Antibody Fv designs against a Prevotellaceae DUF4177 domain-containing protein

Target sequence: MWGIYYKVNGKGQYKNYMDGTYTEMKKASDELIARATAKGFKMIRRAQGTGGVNLTYSDGKTRVEIVYVENERDREWLAFFDKCQAEREAKAA

Starting Fv, with the heavy and light chains each numbered sequentially: VH: EVQLVESGGGLVQPGGSLRLSCAASGFTFSSYDMHWVRQAPGKGLEWVSAISSSGSYTYYADSVKGRFTISRDNSKNTLYLQMNSLRAEDTAVYYCARPGYDYENYYGGLDVWGQGTLVTVSS VL: DIQMTQSPSSLSASVGDRVTITCQASQDTIAGLNWYQQKPGKAPKLLIYDTSTLHTGVPSRFSGSGSGTDFTFTISSLQPEDIATYYCQQNLGSRYTFGQGTKVEIK

Computed backbone of the complex, before any changes:
């Protein structure tokens, strides 16, 4: 079972976009990426590991993270990606 | 120096059991997911199992599910693979491996490997 | 599970030749792809992660590209030390899947 989560500009908590089978997740992912691409967003980062993937898109002003997790690991991976973003922000400061 | 060292391989009869260990050094073991990958003689690589950094989540290839148990002891920097109900097709060199992480990105490629330990399952 | 099919299973080339290996996934990997080199009697060595990023210390003659289900690994000018078996590997979700390998030899 797959989940897609998202976050805009690193603010708040990840929001659930959908839960479903791989096929349902892939269809939802393609639609989401197509909408982002049509609005001028481009992938700027891909972070990946055992059970979780974070695709980060940006148009230069707005940053959207799209996170793909197997449901049994979603809390661990969401926390991990928040830690990575906090570390990136600390370095840029 | 980052190192992984496997041990515990050997000759075992079908239906037998064996426990592999992987000693980690040179990095913060508790911060990394860990993997087992095997390679039968003359064959390709086959992923076997993974365990999350905390040990809370475990994953198995279908070929070993129900027979193998991955575990870790973060206080001893050691990864384990308990192999039960061994079959001839489990004969392989077993590697432990660590996925890559830098301070900016976790990248899922296995960037550190042990030397491997041979498990032979034969009558 | 996502299955990975490499082509060719083996090849023979001369020193200085451009070598190309392809890898096809049964489904979109989303996560990109990794490439490994394995010499006889040795553990695999990570060459490329995230489809195209060279791992630290890997010579620039190695490269990777692709997206979705179709990926390519290239050695721009084959060297004698590049004799090895090469594997692609995907890591979407909790399960890693390797291609069957491509053995590269000098003719």
């Amino acid at each position: 079972m797959w989940g897609i989560y998202y976050k805009v500009n690193g603010k708040g908590q990840y929001k659930n976009y959908m839960d479903g089978t791989y096929t349902e997740m892939k269809k939802a992912s393609d639609e989401l990426i197509a909408r982002a691409t049509a609005k001028g967003f481009k992938m700027i980062r891909r972070a990946q590991g055992t059970g979780g993937v974070n695709l980060t898109y940006s148009d230069g002003k707005t940053r959207v993270e799209i996170v793909y997790v197997e449901n049994e690991r979603d809390r661990e991976w969401l926390a991990f990606f928040d830690k990575c973003q906090a570390e990136r922000e600390a370095k840029a400061a | 120096e980052v190192q992984l060292v496997e041990s515990g391989g050997g000759l075992v009869q079908p239906g037998g059991s064996l426990r592999l260990s992987c000693a980690a050094s040179g990095f913060t073991f508790s911060s990394y997911d860990m993997h087992w990958v095997r390679q039968a003689p003359g064959k390709g690589l086959e992923w076997v199992s993974a365990i999350s950094s905390s040990g809370s989540y475990t994953y198995y290839a279908d070929s070993v599910k129900g027979r193998f148990t991955i575990s870790r002891d973060n206080s001893k920097n050691t990864l384990y693979l308990q192999m039960n109900s061994l079959r001839a097709e489990d004969t392989a060199v077993y590697y432990c491996a660590r996925p890559g992480y830098d301070y900016e990105n976790y990248y899922g490629g296995l960037d550190v490997w042990g030397q491997g330990t041979l498990v032979t399952v034969s009558s | 599970d996502i299955q990975m099919t490499q082509s060719p299973s083996s090849l023979s080339a001369s020193v200085g030749d451009r070598v190309t290996i392809t890898c096809q996934a049964s489904q979109d990997t989303i996560a990109g792809l990794n490439w490994y080199q394995q010499k006889p009697g040795k553990a695999p060595k990570l060459l490329i992660y995230d489809t195209s990023t060279l791992h630290t210390g890997v010579p620039s003659r190695f490269s990777g590209s692709g997206s979705g289900t179709d990926f390519t690994f290239t050695i721009s000018s084959l060297q004698p030390e590049d004799i090895a078996t090469y594997y692609c590997q995907q890591n979407l979700g909790s399960r890693y899947t390797f291609g069957q390998g491509t053995k590269v030899e000098i003719k």

All structures and outcomes here were computed, and no affinity was measured.

Design 1 made heavy-chain G108->Y + light-chain G93->N. The glycines had formed backbone hydrogen bonds with target Q48 and G51, respectively. The variant showed better predicted binding and became the running best. Y108 found no steady partner, while N93 packed against target W2, V69 and E70 and hydrogen-bonded to the G52 backbone. Filling that space may have helped, though neither mutation was tested alone.

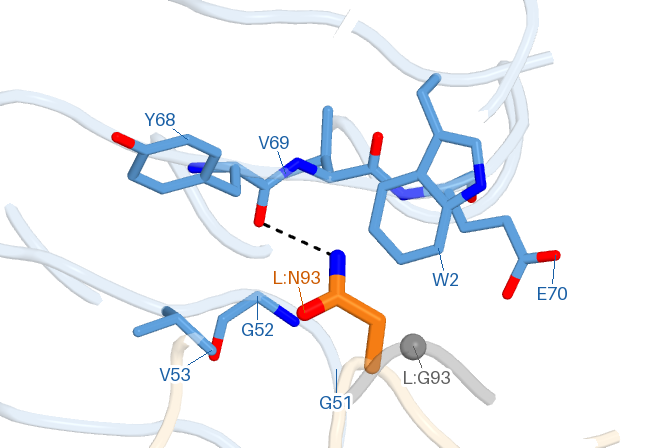
Light-chain G93->N near target W2, G52, V69 and E70, with the old side chain gray, the new one orange and target residues blue. Throughout, dashed lines are the polar contacts of just the one model drawn; the text goes by what most predictions agree on, which may be fewer bonds.

Design 2 added heavy-chain E104->Y + light-chain G32->A to the running best. E104 had formed a salt bridge with target R45, and G32 had only grazed R46 and Q48. With this pair included, the binder was predicted to fall far short of the running best. Y104 lay against target R88, and A32 met R46 and Q48, but neighbouring light-chain A31 lost target V53. The added methyl may have displaced the light-chain loop.

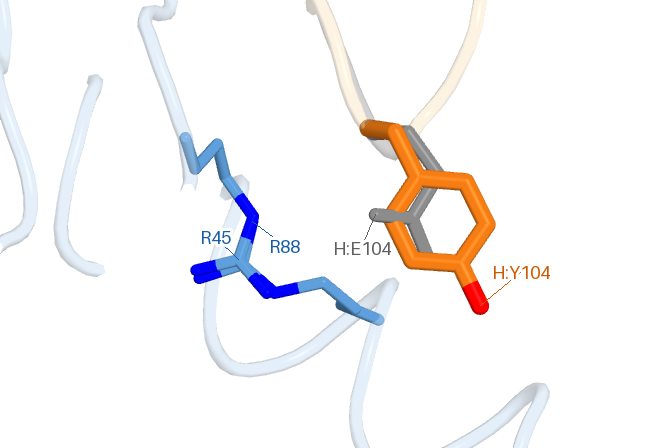
Heavy-chain E104->Y with target R45 and R88.

Design 3 tried heavy-chain G55->S + light-chain G32->A. G55 had no lasting target contact, and G32 sat at the edge of target R46 and Q48. In the presence of these mutations, modelled binding appeared greatly diminished. S55 stayed clear of the target, while A32 again packed on R46 and bonded to Q48 through its backbone. As the mutation common to both setbacks, G32->A was the likelier cause, perhaps because this loop needed glycine's small size or flexibility.

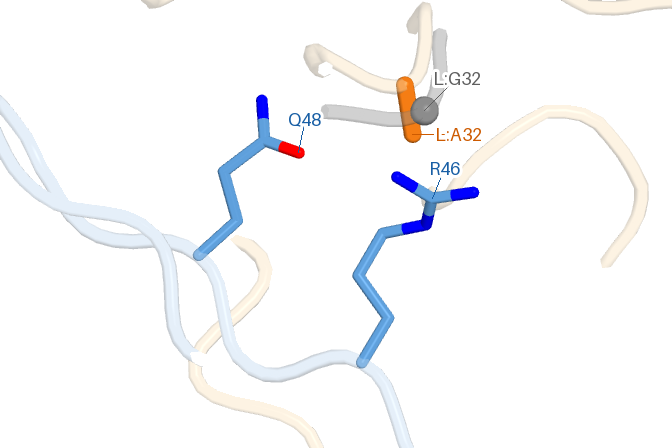
Light-chain G32->A beside target R46 and Q48.

Design 4 combined heavy-chain S52->M + Y101->D. S52 had brushed target E76, while Y101, in CDR-H3, had rested on helical C84 and E87 and hydrogen-bonded to E87. The variant showed far poorer predicted binding, and no pose could be modelled with confidence. Replacing a ring with a negative charge near target E87 was plausibly unfavorable, although M52 may have contributed.

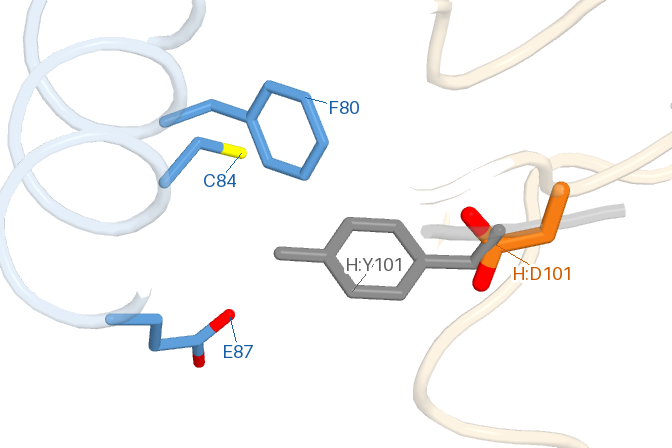
Heavy-chain Y101->D near target F80, C84 and E87.

Design 5 carried heavy-chain S52->R + Y101->W + Y106->H + light-chain N93->A. S52 had been near target E76, Y101 on C84 and E87, and N93 on W2, V69 and E70. Y106 had spanned target A47, F80, F81, C84 and R88. With these included, the binder was expected to track the running best closely, and they were not kept. R52 formed a salt bridge with target D74, W101 covered F80 and C84, H106 retained only A47, and A93 still met W2 and E70. Gains and losses may have cancelled.

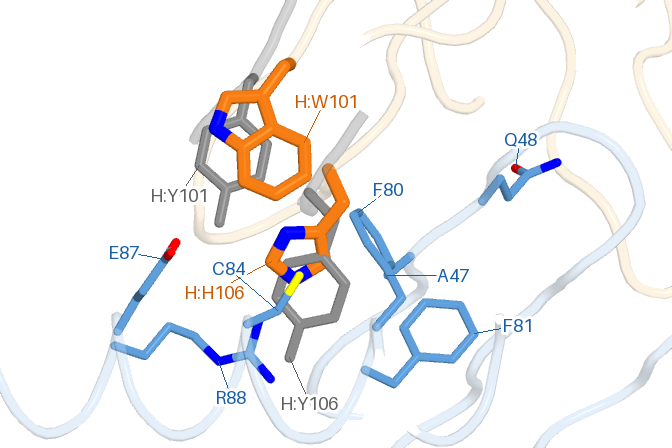
Heavy-chain Y106->H + Y101->W with target A47, F80, C84, E87 and R88.

Design 6 made heavy-chain S56->R + light-chain S94->Q. S56 had skimmed target E76, and S94 had shared a backbone hydrogen bond with loop residue T50. With these mutations present, predicted binding appeared diminished. R56 found no stable partner, and Q94 hydrogen-bonded to target D74 instead of T50. That exchange may have loosened the hold on the target loop.

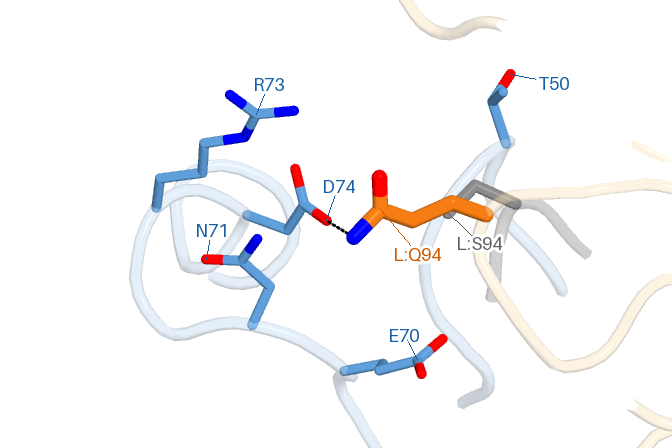
Light-chain S94->Q near target T50 and D74.

Design 7 introduced heavy-chain N105->D + light-chain D50->Y + N91->T + Y96->L. N105 and N91 had hydrogen-bonded to target Q48, D50 had paired with R46, and Y96 had leaned on T50. The variant showed poorer computed binding. The pose shifted, and D105 formed a salt bridge with target R88. Y50 lay along target R46 to Q48, T91 met Q48 and G49, and L96 stayed on T50. These contacts apparently did not replace the original polar network along the strand.

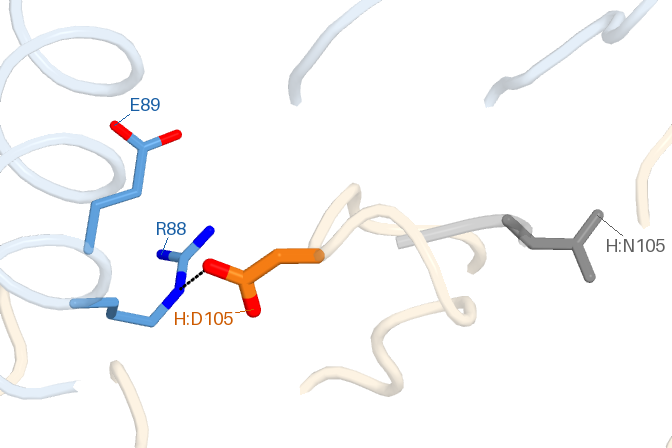
Heavy-chain N105->D near target R88 and E89, with the old binder laid onto the new pose.

Design 8 tried light-chain L92->Y + S94->N in CDR-L3, where L92 had packed against target W2 and S94 had bonded to the T50 backbone. As long as both were included, the binder was predicted to underperform the running best. The pose moved here too, placing Y92 by target G51, G52, E70 and D74, and N94 on R73 and W77. Giving up the original W2 and T50 contacts probably cost more than these returned.

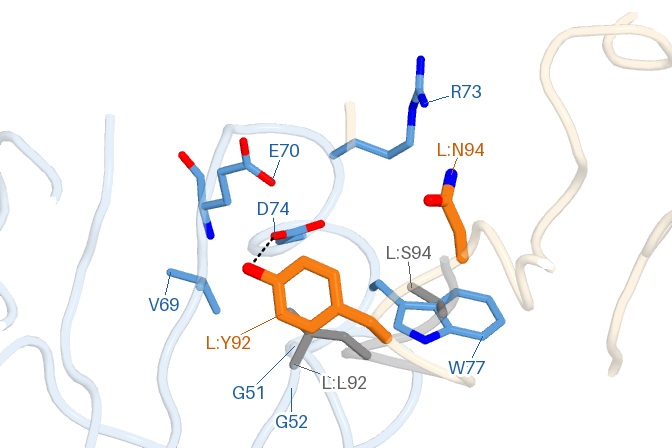
Light-chain L92->Y + S94->N near target G51, E70, D74 and W77, with the old binder laid onto the new pose.

Design 9 paired heavy-chain Y106->K + light-chain Y96->F. Y106 had lain between target A47 and the helix bearing F80 and C84, and Y96 on T50. In their presence, modelled binding appeared unaffected, and the running best stood. K106 packed on target F80 and C84 and formed a salt bridge with E87, while F96 remained on T50. Neither the ring at 106 nor the hydroxyl at 96 seemed essential.

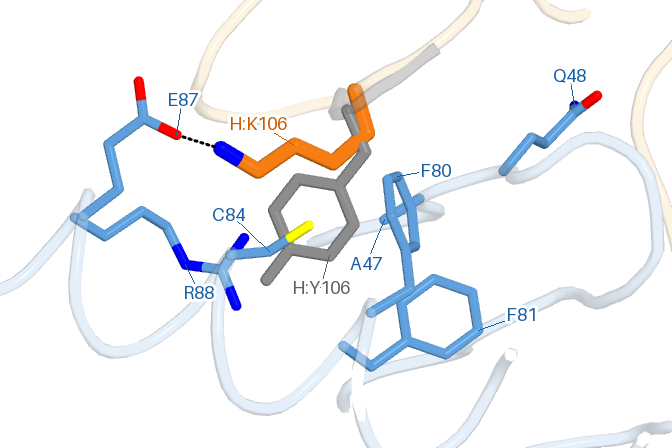
Heavy-chain Y106->K with target F80, C84, E87 and R88.

Design 10 made heavy-chain Y59->P + Y107->Q. Y59 had packed on target T50 and W77 and hydrogen-bonded to D74 and W77. Y107 had paired with the Q48 backbone and covered G49 and F80. The variant showed much poorer predicted binding and gave no reliable pose. Both rings flanking the target loop were gone, and proline may also have distorted the CDR-H2 strand.

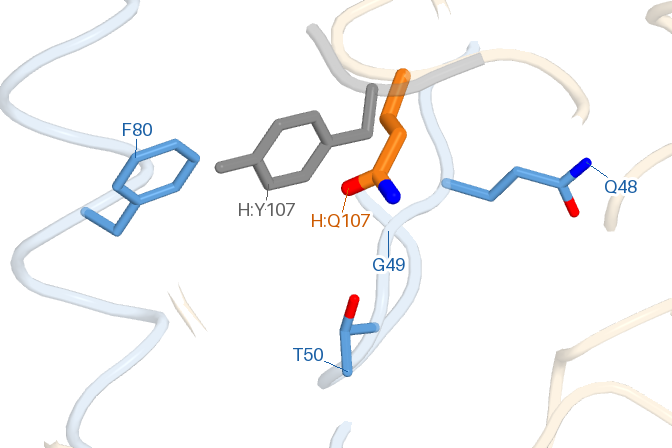
Heavy-chain Y107->Q near target Q48, G49, T50 and F80.

Design 11 altered CDR-L1 with light-chain D28->E + I30->T + A31->I + G32->S. D28 had bonded to target Y22 and K26, I30 had packed on M25 and Y68, A31 on Q48 and V53, and G32 had lain close to R46. With this set included, the binder was expected to trail the running best by a wide margin. No trustworthy pose emerged. A more polar residue at 30 and extra bulk at 31 and 32 could each have spoiled the fit.

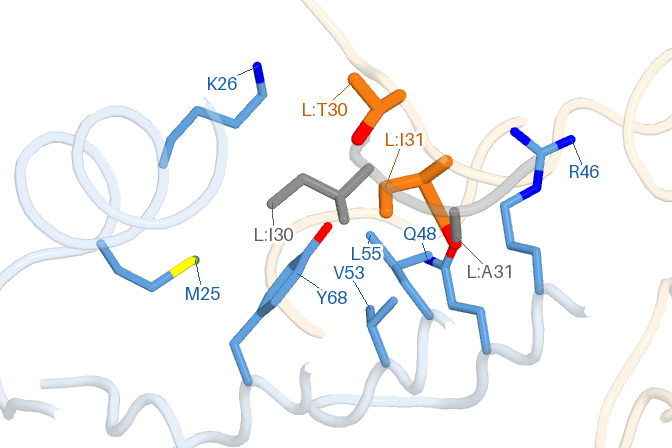
Light-chain I30->T + A31->I near target M25, Q48, V53 and Y68.

Design 12 combined heavy-chain Y57->K + E104->Y + Y106->G + light-chain Y96->W. Y57 had contacted target R73 and E76, E104 had paired with R45, Y106 had stretched from A47 to R88, and Y96 had touched T50. In the presence of these mutations, predicted binding appeared enhanced, and the design became the running best. K57 formed a salt bridge with target D74. Y104 packed on R45 and bonded to it through the backbone, and W96 added a hydrogen bond to the T50 backbone. G106 made little contact, but heavy-chain Y101 gained target F80 and Y103 gained E87. Glycine may have let CDR-H3 settle against the helix, though no mutation could be credited alone.

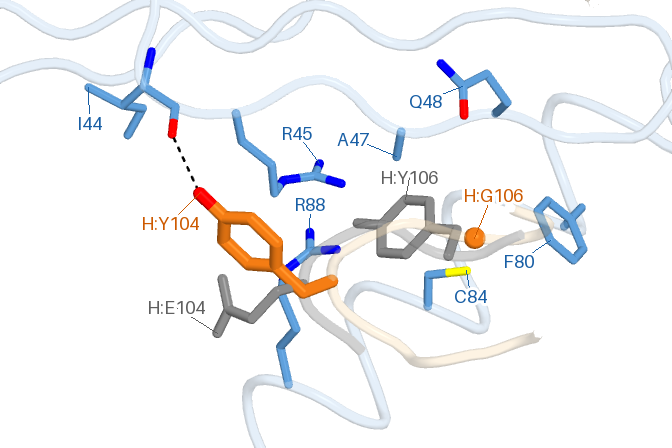
Heavy-chain Y106->G + E104->Y with target R45, A47, F80, C84 and R88.

Design 13 added heavy-chain D33->W + Y103->R + Y104->E + light-chain D50->F to this new running best. D33 had hydrogen-bonded to target T50, Y103 had covered E87, R88 and K91, and Y104 and D50 had held R45 and R46, respectively. The variant showed poorer predicted binding. W33 packed on target T50 and W77, which heavy-chain Y59 stopped packing against. R103 brought positive charge near target K91, E104 paired with R45, and F50 covered R46 without a salt bridge. Crowding and poorer charge matching were both plausible causes.

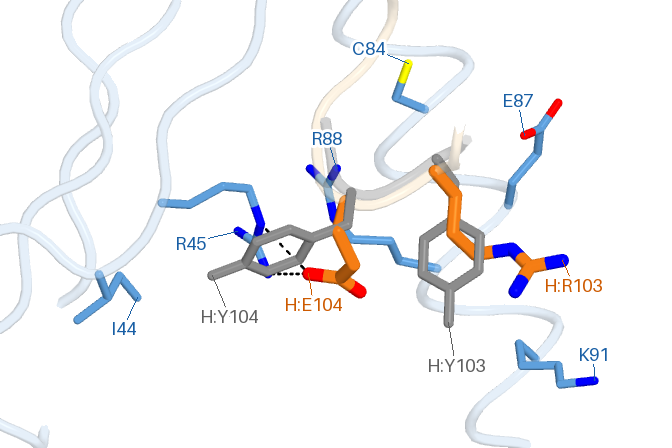
Heavy-chain Y103->R + Y104->E near target R45, E87, R88 and K91.

Design 14 tried heavy-chain H35->M + light-chain N93->D. H35 had scarcely reached target T50, and N93 had rested on W2. With both included, the binder was predicted to underperform the running best. M35 packed on target T50, while heavy-chain Y59 again lost its packing on T50 and W77. D93 kept target W2 but sat close to E70, where like charges probably repelled.

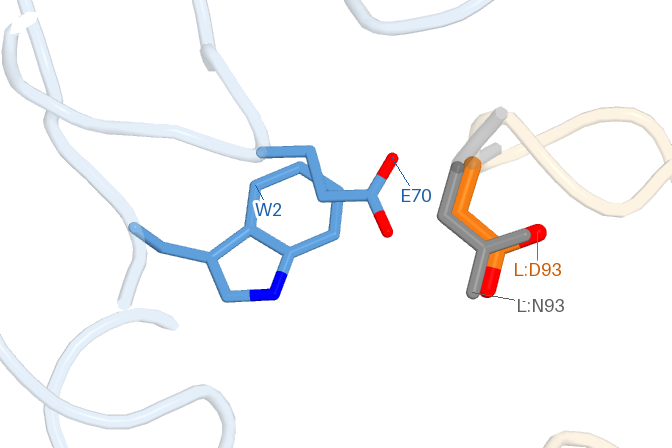
Light-chain N93->D beside target W2 and E70.

Design 15 carried heavy-chain Y101->F + G106->R + light-chain L92->H + N93->L. Y101 had packed on target F80, C84 and E87 and hydrogen-bonded to E87, with G106 close by. L92 had covered target W2 and V53, and N93 had touched W2. With these present, computed binding appeared diminished. F101 lost steady contact, and R106 reached only target A47. H92 turned to target Y22, while L93 spread over W2, G52, V53 and Y68. The weaker hold on the helix may have outweighed that extra packing.

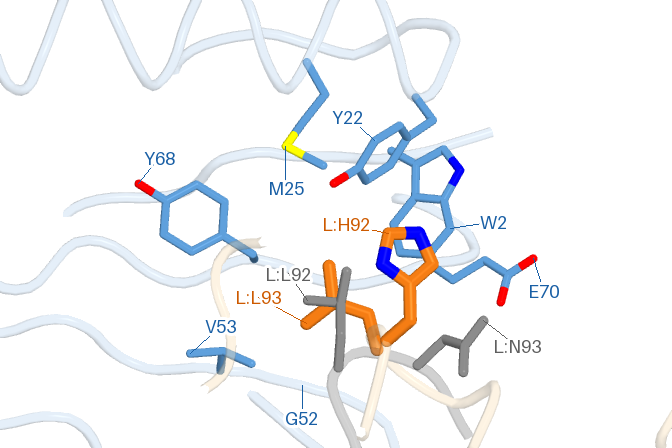
Light-chain N93->L + L92->H near target W2, Y22, V53 and Y68.

Design 16 made light-chain G32->Y + L92->Y. G32 had lightly touched target R46 and Q48, and L92 had sat on W2 and V53. The variant showed far poorer predicted binding. Y32 packed on target R46, Q48 and V53, and Y92 kept only V53. Light-chain I30 lost target M25 and Y68, and A31 lost V53, suggesting that the added bulk pushed CDR-L1 away.

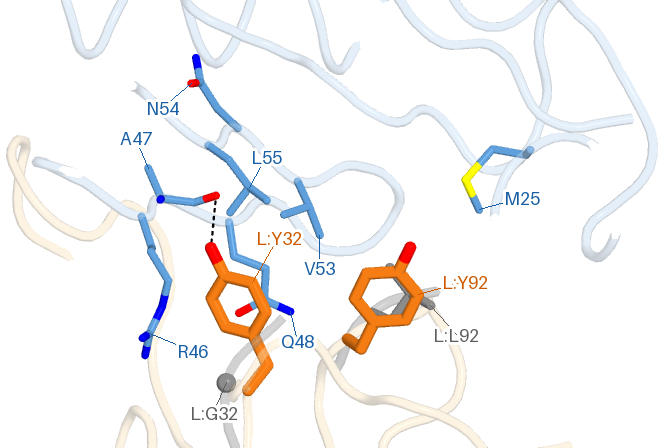
Light-chain L92->Y + G32->Y near target M25, R46, Q48 and V53.

Design 12 was the best overall, with a confidently modelled interface and far better predicted binding than the start. It carried heavy-chain Y57->K + E104->Y + Y106->G + G108->Y + light-chain G93->N + Y96->W.

Final sequence: VH: EVQLVESGGGLVQPGGSLRLSCAASGFTFSSYDMHWVRQAPGKGLEWVSAISSSGSKTYYADSVKGRFTISRDNSKNTLYLQMNSLRAEDTAVYYCARPGYDYYNGYYGLDVWGQGTLVTVSS VL: DIQMTQSPSSLSASVGDRVTITCQASQDTIAGLNWYQQKPGKAPKLLIYDTSTLHTGVPSRFSGSGSGTDFTFTISSLQPEDIATYYCQQNLNSRWTFGQGTKVEIK

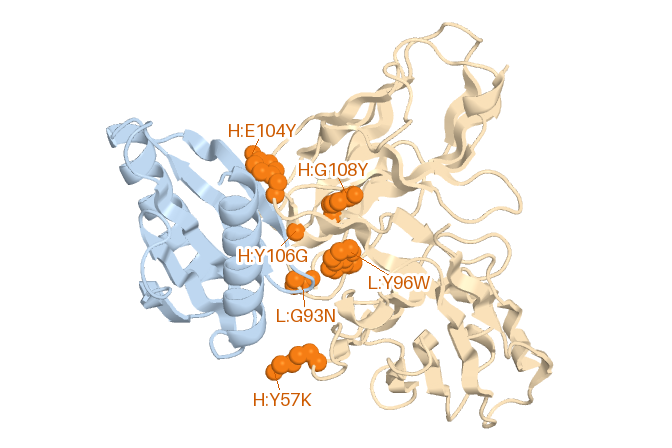
The final complex, with the target pale blue, the binder pale orange and side chains differing from the start shown as orange spheres.

Overall, the predictions favored a binder that held the target's R45 to T50 stretch and the helices beside it. Heavy-chain N105 and Y107 paired with the target Q48 backbone, while heavy-chain D33 and Y59 and light-chain W96 surrounded T50. Aromatic side chains at heavy-chain 59, 101, 103 and 107 suited the helical face from target W77 to K91, and glycine was enough at 106. Complementary charges came from light-chain D28 at target K26, light-chain D50 at R46 and heavy-chain K57 at D74. Aliphatic light-chain I30 and L92 suited target M25, Y68, W2 and V53.

Although mutations were always tested in groups, the predictions argued against any side chain at light-chain G32, rings at light-chain 50 or 92, and replacing light-chain S94. They also disfavored acids facing target E70 or E87, and removing the rings at heavy-chain 59 and 107 together.